The target was a bacterial Trm112 family protein.

Target sequence: MSGLNPELLEILVCPDTRRSLKLADASLVERVNQFIRSGKVTNRGGQKVTEPVDGGLTPEGSGPQLFYPIREEIPVLLVEEGISLESLKD

Starting antibody Fv, numbered sequentially along each chain (H: heavy, L: light, no prefix for target residues): VH: EVKLVESGGGLVQPGGSLKLSCAASGINFKDDSMSWVRQTPEKRLEWVAYISQGSSSKYYPDTVKGRFTISRDNAKNSLYLQMSSLRSEDTAMYYCARLYYDKILPGFMDVWGAGTTVTVSS VL: DIQMTQSPSSLSASLGGKVTITCKASQDVKKRLAWYQHKPGKGPRLLIQYAKFLQPDIPSRFTGSGSGRDYSFSISNLEPEDIAIYYCLQDGVISTFGGGTQLEIK

Co-folded model of the target and the binder:
Amino acid sequence: MSGLNPELLEILVCPDTRRSLKLADASLVERVNQFIRSGKVTNRGGQKVTEPVDGGLTPEGSGPQLFYPIREEIPVLLVEEGISLESLKD
Amino acid sequence: EVKLVESGGGLVQPGGSLKLSCAASGINFKDDSMSWVRQTPEKRLEWVAYISQGSSSKYYPDTVKGRFTISRDNAKNSLYLQMSSLRSEDTAMYYCARLYYDKILPGFMDVWGAGTTVTVSS
Amino acid sequence: DIQMTQSPSSLSASLGGKVTITCKASQDVKKRLAWYQHKPGKGPRLLIQYAKFLQPDIPSRFTGSGSGRDYSFSISNLEPEDIAIYYCLQDGVISTFGGGTQLEIK
């Protein structure tokens, strides 16, 4: 298990958009980590993201594509820690 | 000792405009989401606007969408509701509310002001 | 959007008694449900969040339960200060209150 309690996942929402969150699949996590390792990720708080993540949470449904890191089985659900997936470009 | 104080209510004719203000103290305002909620004369509570910490998300129910605009000035610890094209059914007590957030579990509106009255009447 | 049906719309009960208020959602709200108390001249007061968790300084005689679409709120050992209107709230992108329950103490 990714370490997140399924009951907790059921109630998690995006701190910005308030849409329900789901676990990012492994391919998305690896894509985000590839950008992190390339030094190409700045979070919404303006901080460069330099540490790979263990997983992530993304909002369900349509709307802004956001990614909230999970590190050491703890989600980081702060607006400033979110990563805009739309901003990840070569 | 979180405190929210609404102001700017009053009597206005249909089709008119008002701007409500909410002054916050005792919190780190820039870190909190905010909402406006109104209580109608029939004692129904209706959510009317939401704004995220940095104003990147704003939501409205269909009943006020296009007529109400929520905004905030984090440097002044202030929240606003610009209301236009007012109708008699907008008559209500208007409250601002803070949504507490503990970094993992999203919070509900846990701190509210005492409200400001808006009356839309000819 | 989600509709919240709150029952009953009014209650009258004796001091020391117990009352129960229910809210039914039109769809699963995943325990994103709160209960509020509202008295004249003040803003609403958050009592319970996530269906069952009391806020600090709220007496344990207030209880909440439920899941999915069906939620209940109870006040035991009723006191005069419990006279108020009570509301459930489903919270999300669109937030929806129940219609309210006026509690009187006779």

All structures and binding effects described here were computed, not measured.

The first mutant, H:G107L + L:D91E, was predicted to be neutral. The mutations lay in CDR-H3 and CDR-L3, respectively. Neither this mutant nor the starting antibody could be placed reliably on the target, so there were no contacts to interpret. The starting sequence remained the working design.

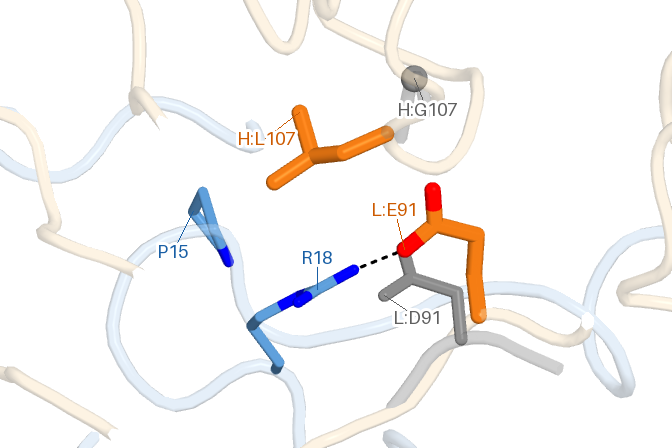
H:G107L + L:D91E near P15 and R18, with old side chains in gray, new ones in orange and target residues in blue. Dashes in these pictures mark polar contacts in a single prediction; some don't hold up in repeat predictions, and the text doesn't count them.

H:K103G, in CDR-H3, also left predicted binding about the same and was not kept. With the long, charged side chain removed, the binding geometry was still uncertain.

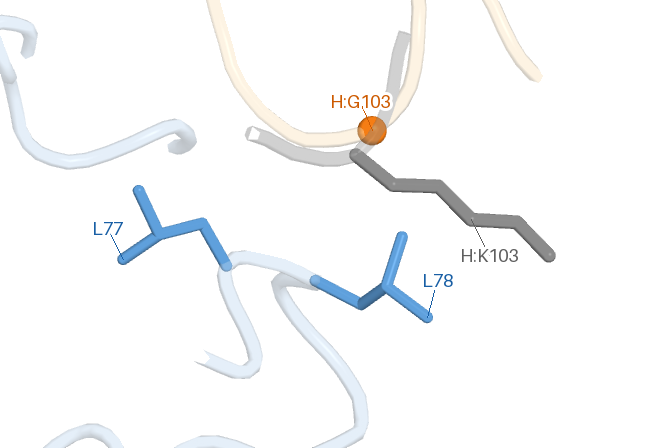
H:K103G with target residues L77 and L78.

H:Y101N, in the same loop, was predicted to strengthen binding. The complex now had a credible arrangement, in which H:N101 hydrogen-bonded to the backbone of L77. A short amide may have reached this target loop more easily than a bulky phenol, although the tyrosine's contacts were unknown. This mutant became the working design.

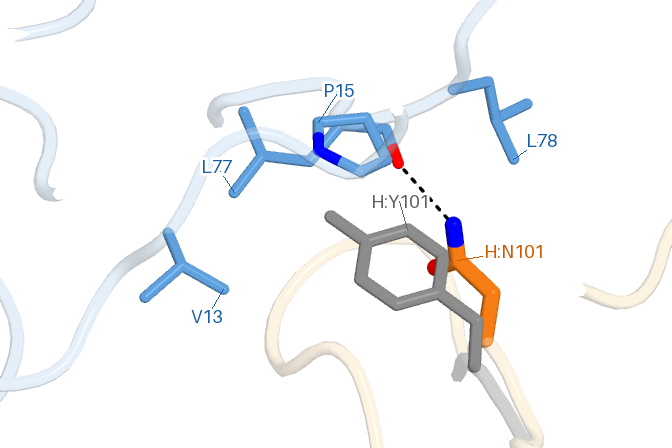
H:Y101N with target residues V13, P15, L77 and L78.

With H:K103R + H:P106V, both in CDR-H3, predicted binding was much stronger. Arginine preserved the lysine's backbone-to-backbone hydrogen bond with L77 and its packing against L78. Proline had rested against V13, whereas valine reached both V13 and P15. Elsewhere, L:R32 lost a hydrogen bond to the E10 backbone. Wider coverage of a nonpolar patch was a plausible reason for the gain, but this mutant did not separate the two mutations. Both were carried forward.

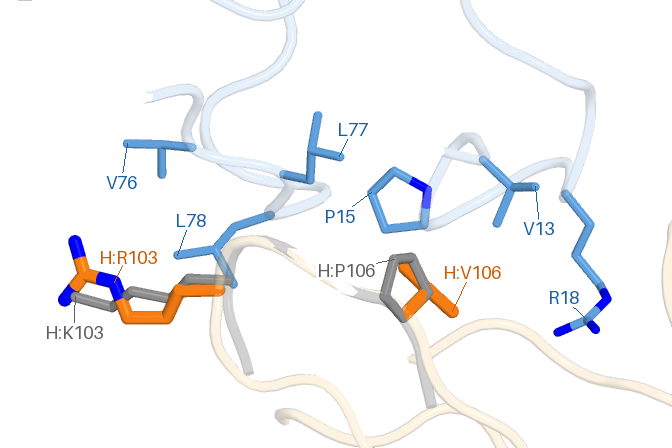
H:K103R + H:P106V with target residues V13, P15, R18, V76, L77 and L78.

The CDR-H3 mutant H:L99S + H:I104Y was predicted to bind worse. Serine, like leucine, only grazed R18. Tyrosine packed against I74, replacing the isoleucine's faint contacts with L12, P75 and L77, and H:N101 lost its hydrogen bond to the L77 backbone. The larger ring may have displaced the loop, or serine may have supported it less well. Neither mutation was kept.

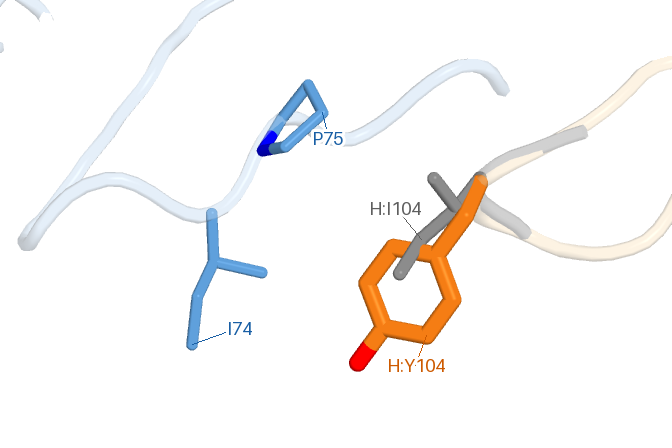
H:I104Y with target residues I74 and P75.

H:R103Q + L:Y50K, in CDR-H3 and CDR-L2, was predicted to be deleterious. Glutamine retained the backbone bond with L77 and the contact with L78, and lysine lay against I11 as tyrosine had. L:R32 even gained a hydrogen bond to the R18 backbone. The contacts did not explain the decline, and the working design was unchanged.

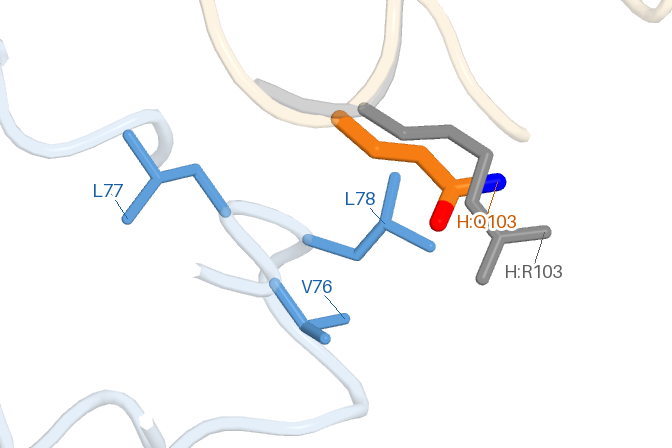
H:R103Q with target residues V76, L77 and L78.

Predicted binding was much weaker with L:G92W, in CDR-L3. The glycine backbone had hydrogen-bonded to R18, while tryptophan lost that bond and merely brushed S20. The bond from H:S56 to R44 and the packing of H:L105 against L8 also disappeared. These heavy-chain losses suggested that making room for the indole shifted the wider interface. Glycine was retained.

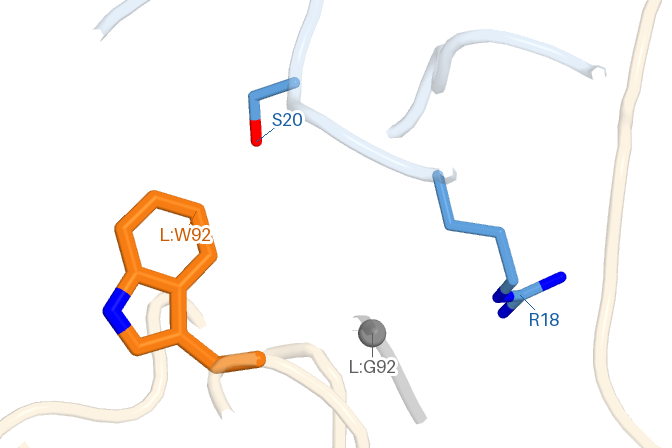
L:G92W with target residues R18 and S20.

H:Y50L, in CDR-H2, was predicted to weaken binding greatly. Tyrosine had packed against R18 and hydrogen-bonded to the backbone of P15 and D16. Leucine kept the packing but had no hydroxyl to make the bonds. In addition, H:Y59 switched its hydrogen bond from the T17 backbone to that of D16, and H:S56 lost its bond to R44. The exposed backbone of this target loop seemed to need a polar partner, and the mutant was discarded.

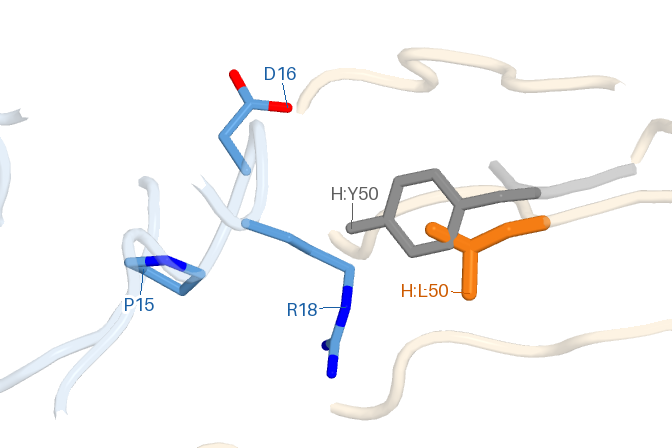
H:Y50L with target residues P15, D16 and R18.

At the base of CDR-H3, H:L99Y was predicted to be beneficial. Where leucine had hardly reached R18, tyrosine packed against it, and H:V106 gained a contact with L77. An aromatic ring offers a broad face to an arginine side chain, which may have both filled a gap and settled the loop. The mutation joined the working design.

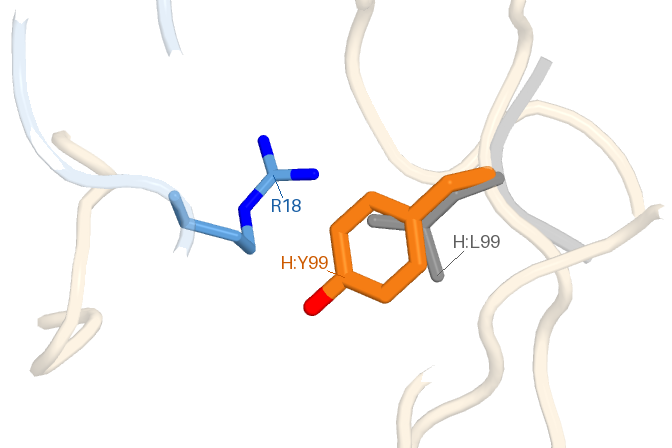
H:L99Y with target residue R18.

The CDR-H2 pair H:S56M + H:Y59R gave weaker predicted binding. Methionine exchanged the serine's hydrogen bonds to D16 and R44 for packing against R44 and V79, while arginine reproduced the tyrosine's contacts with T17. New hydrogen bonds joined H:Y50 to the P15 backbone, H:Q53 to the V79 backbone and the H:S57 backbone to D16. However, packing was lost between H:L105 and L8, L:K30 and E10, and L:R32 and I11. The gains apparently did not offset the missing serine bonds and the looser hold on the target helix. Neither mutation could be blamed alone, and both were dropped.

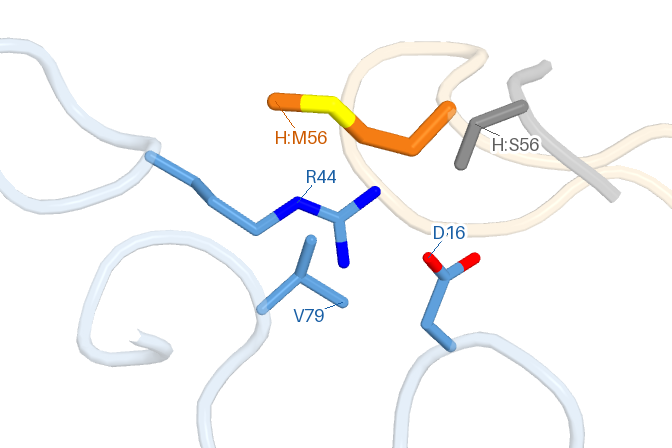
H:S56M with target residues D16, R44 and V79.

The H:G107P mutant was predicted to bind far worse and was set aside. Both residues made only marginal contact with R18, but the neighboring H:V106 lost its packing against L77. Proline restricts the backbone and removes its amide hydrogen, so it may have distorted CDR-H3. The earlier leucine here said little about tolerance, since it came with another mutation in an antibody that had no reliable placement.

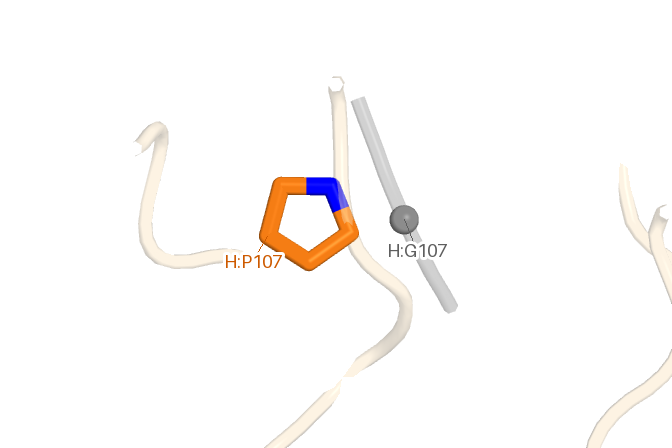
H:G107P, with no target residue close enough to be drawn.

Restoring the original proline with H:V106P was predicted to weaken binding. Proline contacted V13, P15 and L77 just as valine did, but the bond from H:N101 to the L77 backbone was lost. This reversion supported a role for valine in the earlier paired gain, and suggested that its advantage involved loop geometry more than simple coverage of the patch. Valine stayed.

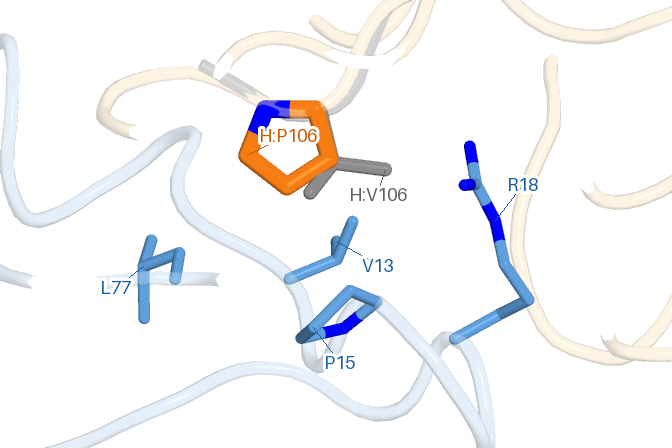
H:V106P with target residues V13, P15, R18 and L77.

For H:S57K, in CDR-H2, predicted binding was weaker. Serine had both touched D16 and hydrogen-bonded to it. Lysine lay against D16 and T17 with neither that bond nor a salt bridge, despite its complementary charge. L:K52 gained a salt bridge with E7, but H:S56 lost its bond to R44 and L:K30 its packing against E10. A short hydroxyl side chain probably fitted beside D16 better than a long amine, and serine was kept.

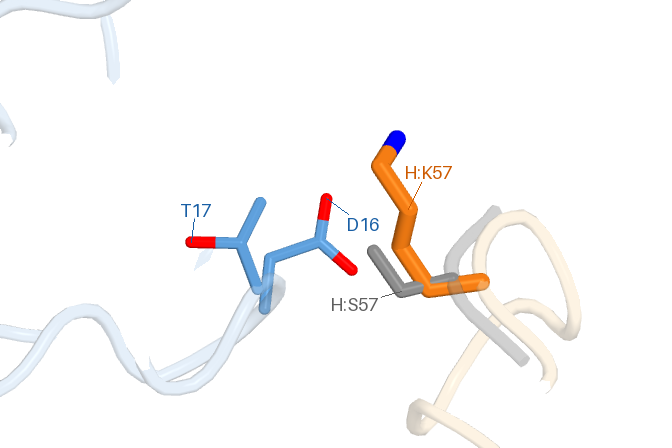
H:S57K with target residues D16 and T17.

H:V106L was predicted to be strongly deleterious. Leucine still met V13 and P15 but contacted R18 in place of L77. With proline also disfavored, this CDR-H3 site appeared to select for the compact, branched shape of valine rather than for hydrophobicity alone. The working design was left as it was.

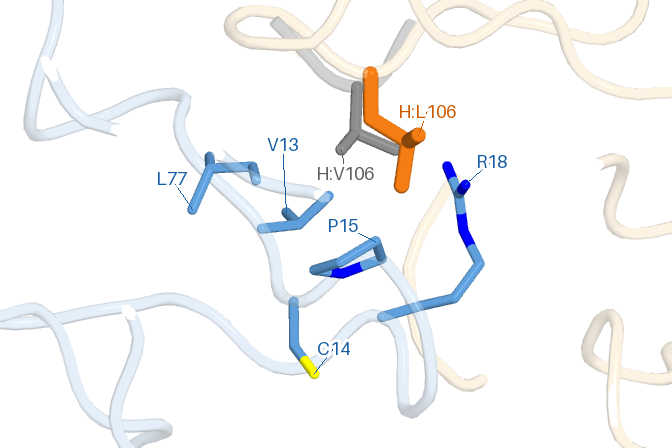
H:V106L with target residues V13, C14, P15, R18 and L77.

The H:Y99V mutant was predicted to bind worse and was not adopted. Packing against R18 shrank to a glancing contact, and H:V106 lost L77, undoing both gains seen with tyrosine. Leucine, serine and valine had all fallen short of packing against R18, consistent with a need for the ring's reach and flat surface.

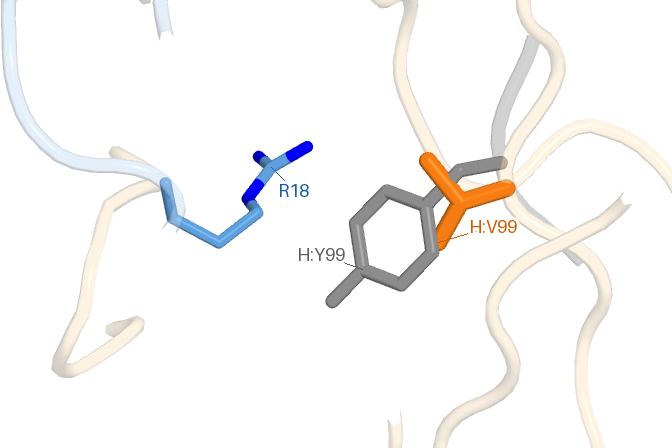
H:Y99V with target residue R18.

The best design overall carried H:L99Y + H:Y101N + H:K103R + H:P106V, all in CDR-H3. It was predicted to bind far better than the starting antibody, with moderate confidence in the modelled interface.

Final sequence: VH: EVKLVESGGGLVQPGGSLKLSCAASGINFKDDSMSWVRQTPEKRLEWVAYISQGSSSKYYPDTVKGRFTISRDNAKNSLYLQMSSLRSEDTAMYYCARYYNDRILVGFMDVWGAGTTVTVSS VL: DIQMTQSPSSLSASLGGKVTITCKASQDVKKRLAWYQHKPGKGPRLLIQYAKFLQPDIPSRFTGSGSGRDYSFSISNLEPEDIAIYYCLQDGVISTFGGGTQLEIK

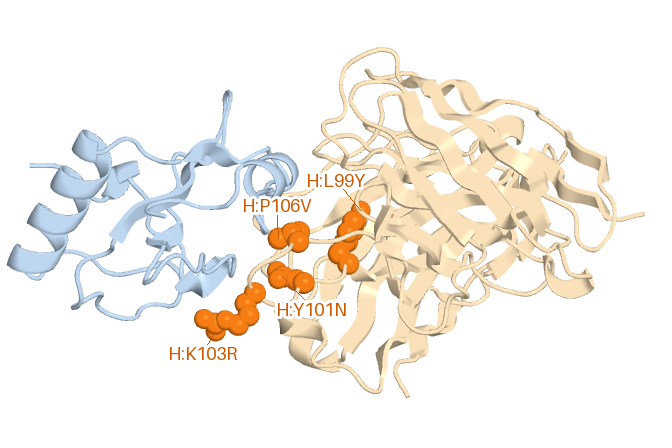
The final complex, with the target in pale blue, the binder in pale orange and side chains that differ from the start as orange spheres.

Taken together, the predictions favored a CDR-H3 that paired with the target's backbone while covering its nonpolar surface. The short amide of H:N101 and the backbone of H:R103 bonded to the L77 backbone, although a benefit from arginine itself was never isolated. Hydrophobic side chains followed, with H:I104 against I74 and P75, H:L105 against L8 and I11, and H:V106 against V13, P15 and L77. At that last site, valine was preferred to both proline and leucine.

Around the target loop from P15 to R18, the predictions favored small hydroxyl side chains and tyrosines. H:S33 bonded to the P15 backbone, H:S52, H:S56 and H:S57 to D16, and H:Y50 and H:Y59 to the backbone of D16 and T17, respectively. R18 lay against H:Y50 and H:Y99 and formed a salt bridge with L:D91. Nearby, L:K30, L:R32 and L:Y50 covered the helix at E10 and I11. Several of these residues were never varied alone, so their roles rested on modelled contacts.

The predictions argued most strongly against bulk at L:G92, proline at H:G107, a longer side chain at H:V106 and loss of the phenol at H:Y50. They also disfavored a small residue at H:Y99 and long side chains in place of the serines facing D16, even when new contacts appeared elsewhere.